The binder covered one flank of its target, an ACT domain-containing protein from Actinomycetota. This surface comprised the side of a helix, the adjacent edge of a β-sheet and the loops at either end. The binder, a 74-residue miniprotein, laid its first helix against the target helix and paired its first strand with the sheet edge through backbone hydrogen bonds. All structures and effects on binding described here were computed, and none was measured in a laboratory.

Target sequence: MLVLSGGNVDLLLLDQVLRHGLEAAGRYEAFAVRVPDVPGQLNRVTSAIAATGANVVAVDHGRQGIGLPFGYTEIRFEVETKSAEHYRELCDRLTNEGFDVID

Starting binder sequence: SSRRELVLRFLKLLDAYTSRQPYSVRFSYDNGIRFSLRSPNASLSFTFYEDESEEEAEERMREALEEFRERLAS

Modelled complex:
């Protein structure tokens, strides 16, 4: 338990510190992939992520990509991994399956 | 784990129901699986209960996604 002196600690600031620490440890990562804008592509990506044992925390398909090749879309992911090495394995897996990974 | 598998089943269903609409979804694994699904014109959230079978969870997933799709179509 932290002892907080002065009572001035912003809970949002504390949350930022904890999140930053998790990101620095490689446990919580964000990336995007560019895929053809056709049915089934989300399932292909998420199946590959699951094959490495990572947890999908968020998916954002806003369809607001700029500079995308015609017929392509960009899907953003947040994942929870066990370590930086696990995250690198995930990115290597996606690249080896032919996905264009934007980190 | 069963929680990761439920999330993957949801994402597979989501792909079938919302492939032409912008959306975002976020999952919380802390007290069961809770998620929220958002699009420009609709939002939906619900929780899988700890005592649900996978069959019960999938049935509720389909019902929720169908309701979400109908709201987008209206």
């Amino acid at each position: 338990m932290l002892v907080l002196s002065g009572g001035n600690v912003d809970l949002l600031l504390l949350d930022q510190v904890l999140r930053h620490g998790l990101e620095a440890a490689g446990r919580y990562e964000a990336f995007a992939v560019r895929v053809p804008d056709v049915p089934g592509q989300l399932n292909r990506v998420t199946s590959a992520i699951a094959a490495t044992g990572a947890n999908v925390v968020a998916v954002d398909h806003g369809r607001q990509g700029i500079g995308l090749p015609f017929g392509y879309t960009e899907i953003r992911f947040e994942v929870e991994t066990k370590s930086a090495e696990h995250y690198r394995e995930l990115c290597d897996r996606l690249t080896n399956e032919g996905f264009d990974v934007i980190d | 784990s069963s929680r990761r598998e439920l999330v993957l089943r949801f994402l597979k269903l989501l792909d079938a129901y919302t492939s032409r609409q912008p959306y975002s979804v976020r999952f919380s694994y802390d007290n069961g699986i809770r998620f929220s699904l958002r699009s420009p014109n609709a939002s939906l959230s619900f929780t899988f209960y700890e005592d649900e079978s996978e069959e019960e969870a999938e049935e509720r997933m389909r019902e929720a996604l169908e309701e979400f799709r109908e709201r987008l179509a209206s």

Each variant was built on the best design so far and compared with it. Replacements always refer to the binder, as do residues not identified as the target's.

The first variant, S19G, altered a loop serine that only grazed target Arg63. It gave about the same predicted affinity as the starting design, which was retained. Gly19 made no stable contact, and Ser24 no longer rested on target Asp60. The serine side chain at position 19 probably contributed little.

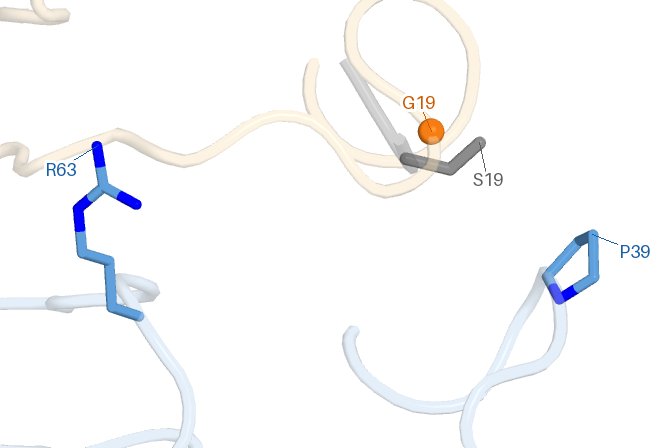
S19G near target Pro39 and Arg63, with the old side chain in gray, the new residue in orange and target residues in blue. Here and below, any dashes link polar atoms that lie close in one sampled model; only those that persist from model to model count as bonds in the text.

D15A+R20Y+V25I changed the first helix, the following loop and the first strand. Asp15 had touched target Leu42 and hydrogen-bonded to the backbone of target Gly40, Arg20 had formed a salt bridge with target Asp37, and Val25 had paired with target Val59. With these replacements in place, the target was predicted to be engaged far less well, and the variant was discarded. No reliable binding arrangement emerged. Lost polar contacts or crowding at the strand could have been responsible, but their effects could not be separated.

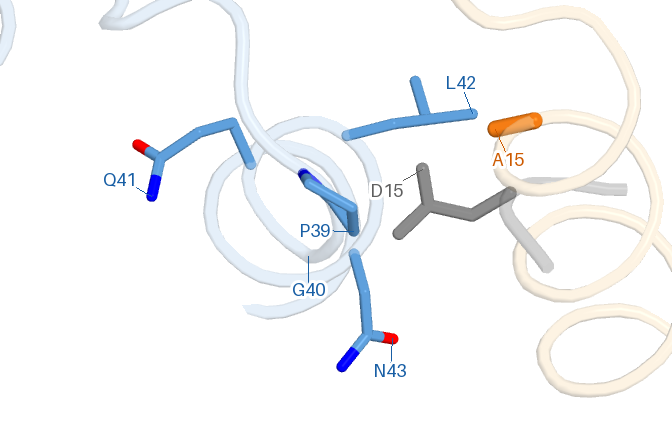
D15A, with the variant laid onto the earlier design's pose, beside target residues Pro39 to Asn43.

L8V shortened a helix residue that lay against target Thr46 and Ala50. Predicted binding rose, and this variant became the best design so far. Val8 kept the contact with target Thr46, while elsewhere Arg20 settled against target Arg63 and Asp15 lost its bond to target Gly40. A smaller hydrophobic side chain may have let the two helices sit together more comfortably.

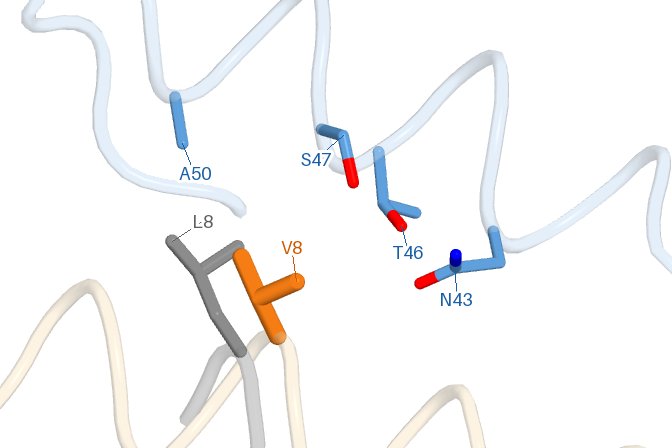
L8V with target Asn43, Thr46, Ser47 and Ala50.

R4E+P22T+S24V replaced an arginine that hydrogen-bonded to target Asn55 and the backbone of target Gly53 and Ala54, a proline resting on target Gly62, and a serine resting on target Asp60. The result was modelled as a looser binder and was not kept. Thr22 and Val24 preserved the old contacts, but Glu4 scarcely reached the target, and Arg20 withdrew from target Arg63. Glutamate cannot donate hydrogen bonds to backbone carbonyls as arginine does, which offered a plausible explanation, although R4E was not tested alone.

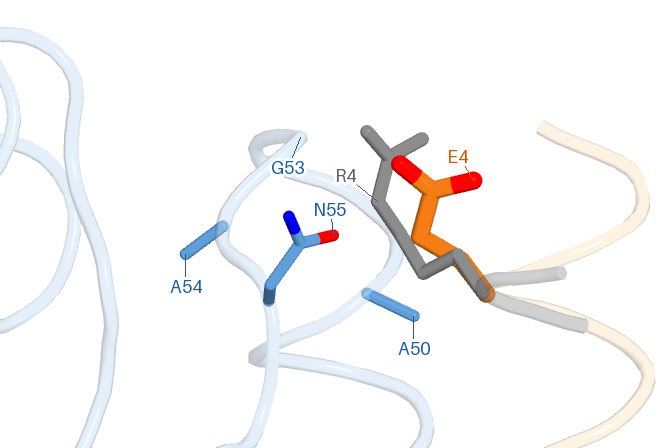
R4E with target Ala50, Gly53, Ala54 and Asn55.

R26L removed a strand arginine that formed a salt bridge with target Glu78. This variant was expected to bind more weakly than the best design so far and was set aside. Leu26 touched target Ala58 and Phe27 gained contact with target Val57, whereas Arg20 lost its packing and backbone hydrogen bond with target Arg63. The added hydrophobic contact apparently did not compensate for the missing charge pair.

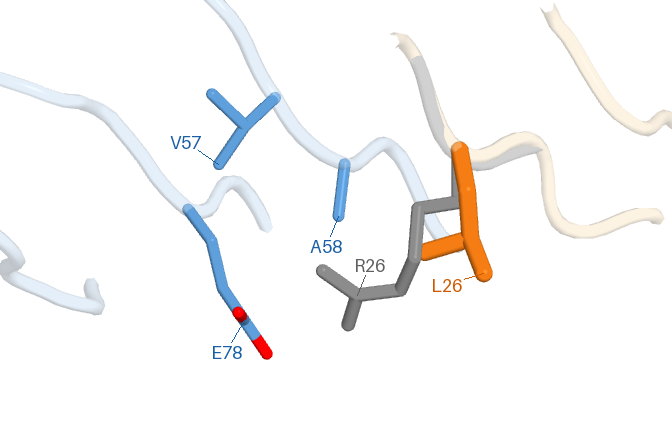
R26L with target Val57, Ala58 and Glu78.

R26P exchanged the same partner of target Glu78 for proline. The variant produced a large loss of predicted affinity, and Arg26 stayed. The binder could not be placed on the target with confidence. Proline lacks an amide hydrogen and restricts the backbone, so it probably distorted the pairing strand in addition to removing the salt bridge.

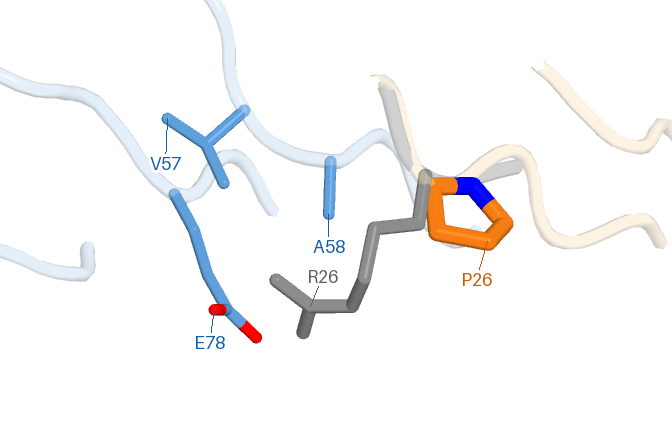
R26P with target Val57, Ala58 and Glu78.

S24N lengthened the strand residue lying against target Asp60. With asparagine in place, the modelled binder engaged the target about as well as before, and Ser24 was retained. Asn24 hydrogen-bonded to target Asp60, and both Asp15 and Tyr23 gained hydrogen bonds to target His61. Such bonds compete with bonds to water, which may explain why they brought no clear benefit.

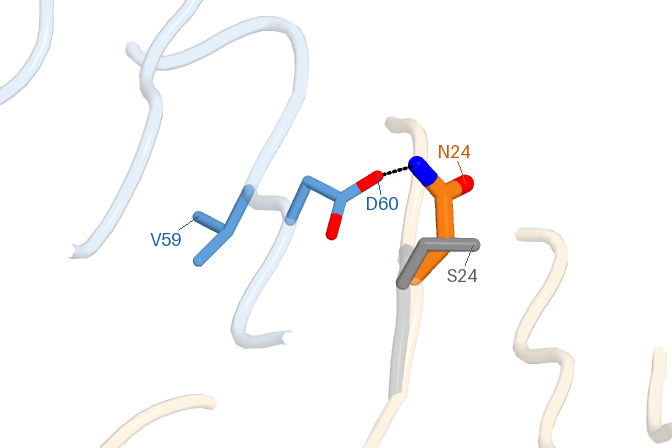
S24N with target Val59 and Asp60.

F27I replaced an aromatic strand residue whose backbone paired with target Val57. Computed binding rose, and the replacement was carried forward alongside L8V. Ile27 preserved the pairing and added side-chain contact with target Val56 and Val57. Val8 also reached target Ser47, and Asp15 and Tyr23 bonded to target His61, although Arg4 lost its bond to target Ala54. The β-branched isoleucine favors strand geometry and probably fitted the target's valines better than the ring had.

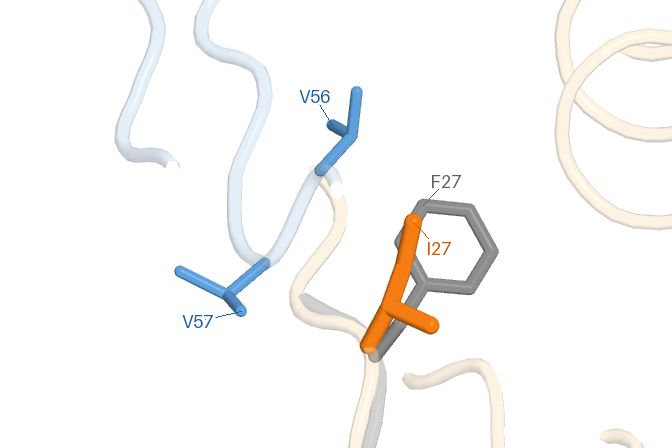
F27I with target Val56 and Val57.

S19G was then examined on this new background, where Ser19 had no persistent contact with the target. The resulting binder was predicted to be about as tight as the best design so far and was not adopted. The Gly19 backbone hydrogen-bonded to target Arg63, while the bonds from Asp15 and Tyr23 to target His61 that had appeared with F27I were lost. These changes may have offset one another.

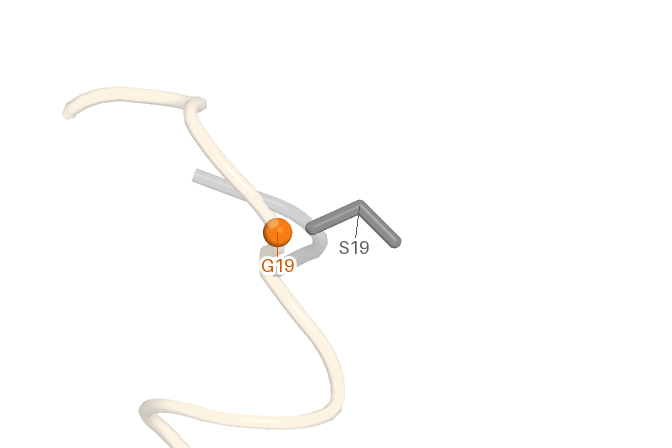
S19G, with no target residue close enough to be drawn.

R71A truncated a residue of the second helix that made no stable contact with the target. Expected binding was on par with the best design so far, and Arg71 was retained. Ala71 likewise had no lasting target contact, consistent with a position outside the interface.

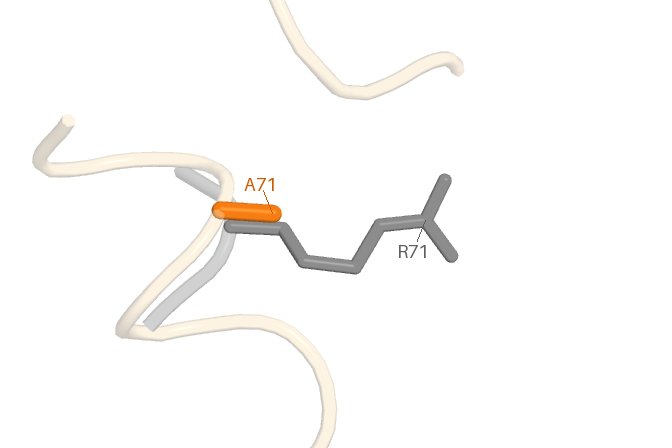
R71A, with no target residue near enough to be shown.

S19G+P22A+A64T combined replacements in the loop and the second helix. Pro22 had lain against target Gly62 and Arg63, whereas Ser19 and Ala64 had no stable target partner. The variant yielded a gain in predicted affinity, and all three replacements were carried forward. The Gly19 backbone bonded to target Arg63, Ala22 touched only target Gly62, Thr64 stayed off the interface, and Tyr23 lost a hydrogen bond to target His61 while keeping its backbone pairing. A more flexible loop may have helped, but the contacts did not clearly explain the gain. S19G alone had been neutral, and neither of the other replacements was isolated.

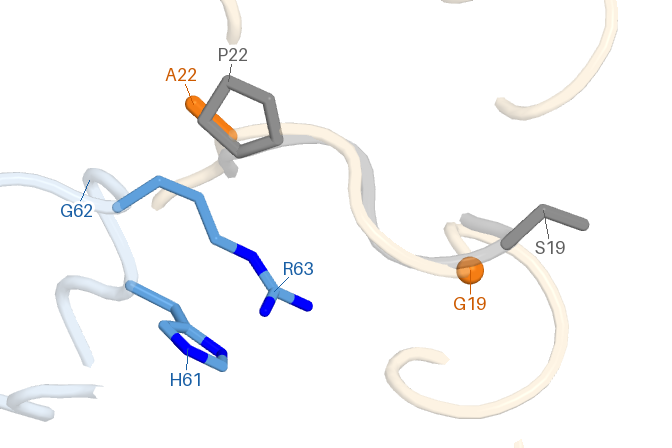
P22A and S19G with target His61, Gly62 and Arg63.

I27K introduced a charge where isoleucine had touched target Val56 and Val57. With lysine in place, predicted engagement of the target was far poorer, and Ile27 was kept. The calculation gave no dependable arrangement of the complex. Holding a charged group against two valines would carry a desolvation cost, which probably made this site unsuitable for lysine.

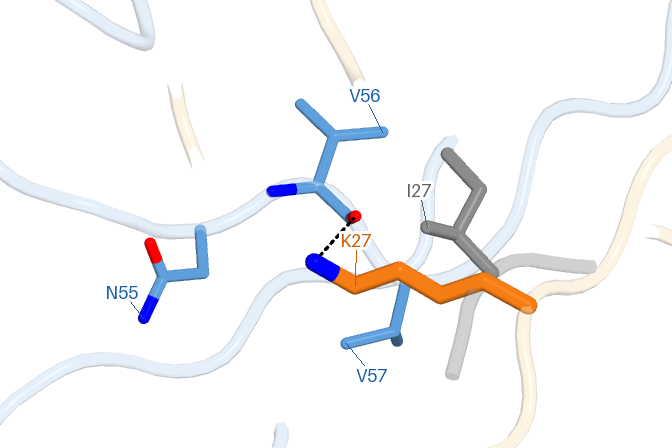
I27K with target Asn55, Val56 and Val57.

S24T added a methyl group to the serine beside target Asp60. Modelled binding stayed about level, and the best design so far was unchanged. Thr24 made the same contact, and Tyr23 regained its additional hydrogen bond to target His61. As with asparagine, the position seemed to accept a different side chain without profiting from it.

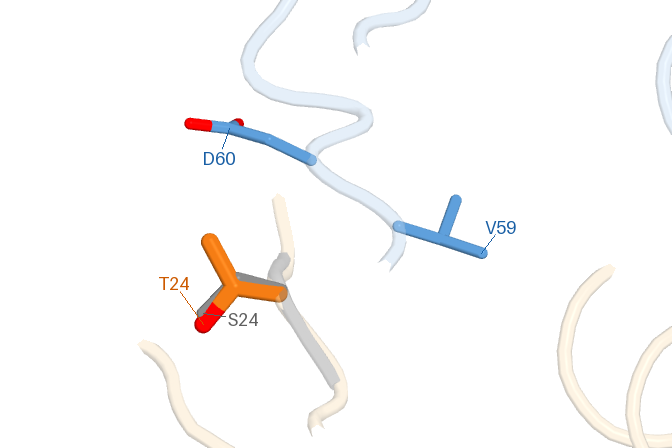
S24T with target Val59 and Asp60.

L11V+Y23L+V25L altered Leu11, which by then touched target Val59, together with Tyr23 and Val25, which paired with and lay against target His61 and Val59, respectively. The resulting binder was computed to be far looser and was discarded. Both strand positions kept their pairing and packing, but Val11 turned to target Leu42 and Thr46. Asp15 gained bonds to the backbone of target Gly40 and Asn43, while Val8 left target Thr46, Ala22 left target Gly62, and Arg20 lost its bond to target Arg63. Reshaping these side chains together may have unsettled the helix and loop even though the strand remained paired.

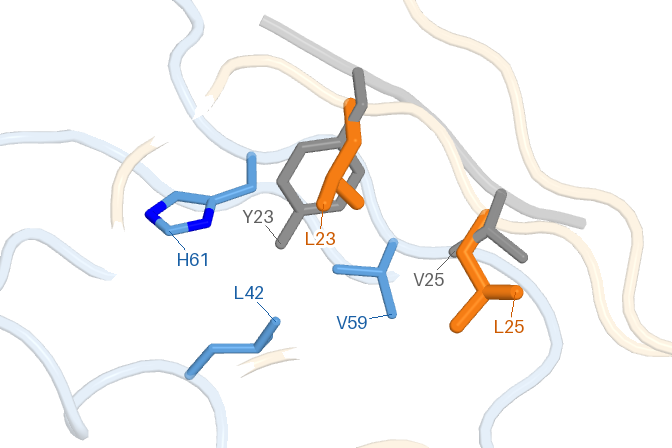
Y23L and V25L with target Leu42, Val59 and His61.

L11S placed a small polar residue at the helix position touching target Val59. The variant was expected to show weaker binding, and Leu11 was retained. Ser11 lay against target Leu42 and Thr46 and hydrogen-bonded to target Asn43. Val8, Leu14 and Asp15 also gained contacts nearby, but the Val25 side chain lost touch with target Val59. The new contacts along the helix apparently could not replace hydrophobic packing around that target valine.

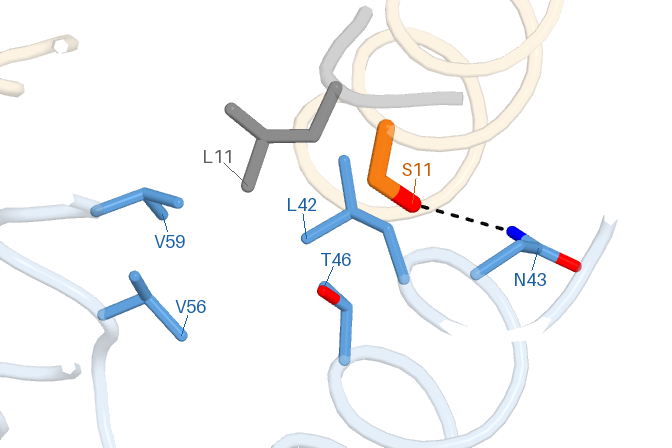
L11S with target Leu42, Asn43, Thr46, Val56 and Val59.

V25F enlarged the strand residue that paired with and rested on target Val59. It led to a large loss of predicted affinity and was not kept. No trustworthy placement of the binder was obtained. The phenyl ring was probably too bulky for a site where Leu11 and Val25 already converged on the same target residue.

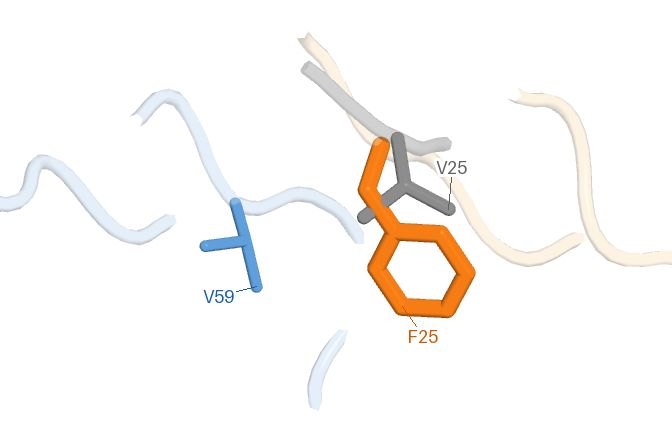
V25F, with the variant laid onto the earlier design's pose, beside target Val59.

S24Y put an aromatic ring in place of the serine touching target Asp60. With tyrosine present, the target was predicted to be engaged about as well as by the best design so far, and Ser24 again stayed. Tyr24 reached both Ala58 and Asp60 of the target, and Tyr23 gained a hydrogen bond to target His61. Neighboring side chains in a strand point in opposite directions, so position 24 probably had room that position 25 lacked.

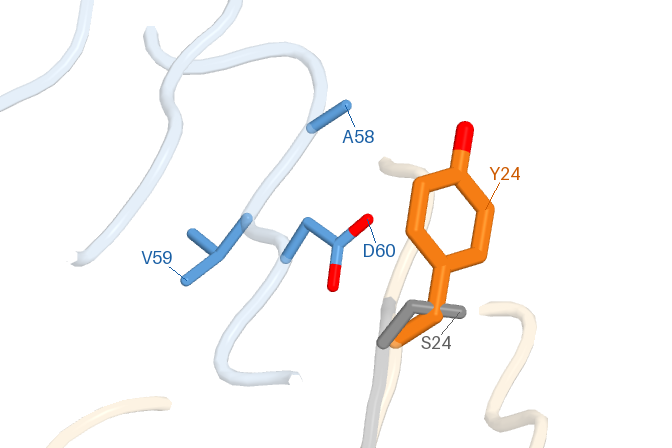
S24Y with target Ala58, Val59 and Asp60.

Y29Q replaced a loop tyrosine that lay against target Asn55 and Val56 and hydrogen-bonded to the backbone of the latter. Predicted binding remained about level, and the replacement was not adopted. Gln29 made no lasting contact, and Val8 left target Ser47, but Arg4 bonded to the backbone of target Ala54 and Leu11 reached target Val56. Either these adjustments compensated, or the tyrosine contributed less than its contacts suggested.

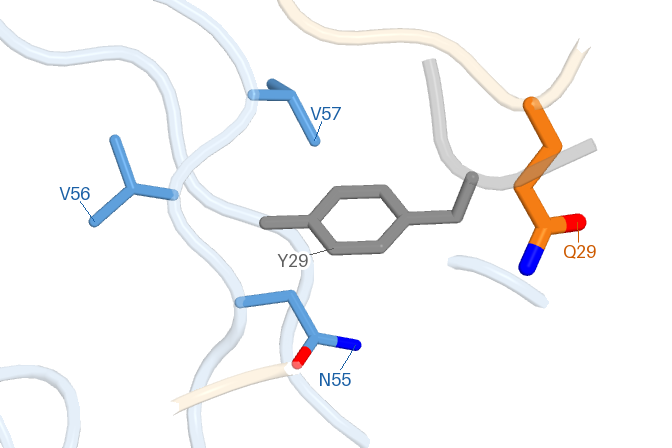
Y29Q with target Asn55, Val56 and Val57.

L11V+R20L+Y29E changed the leucine on target Val59, the arginine spanning target Asp37 and Arg63, and the tyrosine beside target Asn55 and Val56. The result was modelled as a far looser binder and was rejected. Val11 touched target Leu42 and Val59, Leu20 only brushed target Arg63, and Glu29 found no stable partner. The binder shifted on the target, with Arg4 leaving target Ala50 and Gly53 for packing against target Asn55 and a salt bridge with target Glu80. Losing the salt bridge to target Asp37 may have released the loop, although no single replacement could be held responsible.

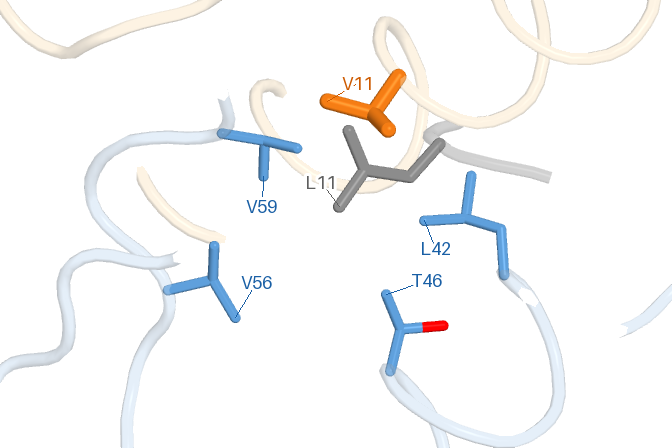
L11V with target Leu42, Thr46, Val56 and Val59.

The best design overall carried L8V+S19G+P22A+F27I+A64T. It was predicted to bind far better than the starting design, and its interface was modelled with confidence.

Final binder sequence: SSRRELVVRFLKLLDAYTGRQAYSVRISYDNGIRFSLRSPNASLSFTFYEDESEEEAEERMRETLEEFRERLAS

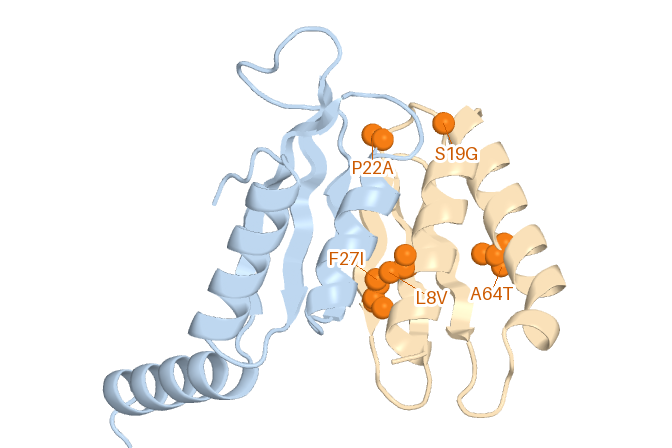
The whole final complex, with the target in pale blue, the binder in pale orange and the side chains that differ from the start as orange spheres.

Taken together, the predictions favored a binder that extended the target's sheet, with the backbones of Tyr23, Val25 and Ile27 paired to target His61, Val59 and Val57. Compact, β-branched hydrophobic residues suited positions 25 and 27. On the helix, they favored valine at position 8 against target Thr46 and Ser47, and the longer leucine at position 11 reaching target Val59. Three arginines bordered this hydrophobic center: Arg26 paired with target Glu78, Arg20 paired with target Asp37, and Arg4 bonded to target Gly53 and Asn55. Support was most direct for Arg26, because the other two were replaced only in combinations. Gly19, Ala22 and Thr64 were likewise favored only as a group.

Position 24 tolerated serine, asparagine, threonine or tyrosine, position 29 tolerated glutamine, and position 71 tolerated alanine. Additional contacts alone did not reliably improve predicted binding. The predictions argued against proline at position 26 or loss of its salt bridge, a bulky ring at position 25, a charge such as that of lysine at position 27, and a small polar residue at position 11.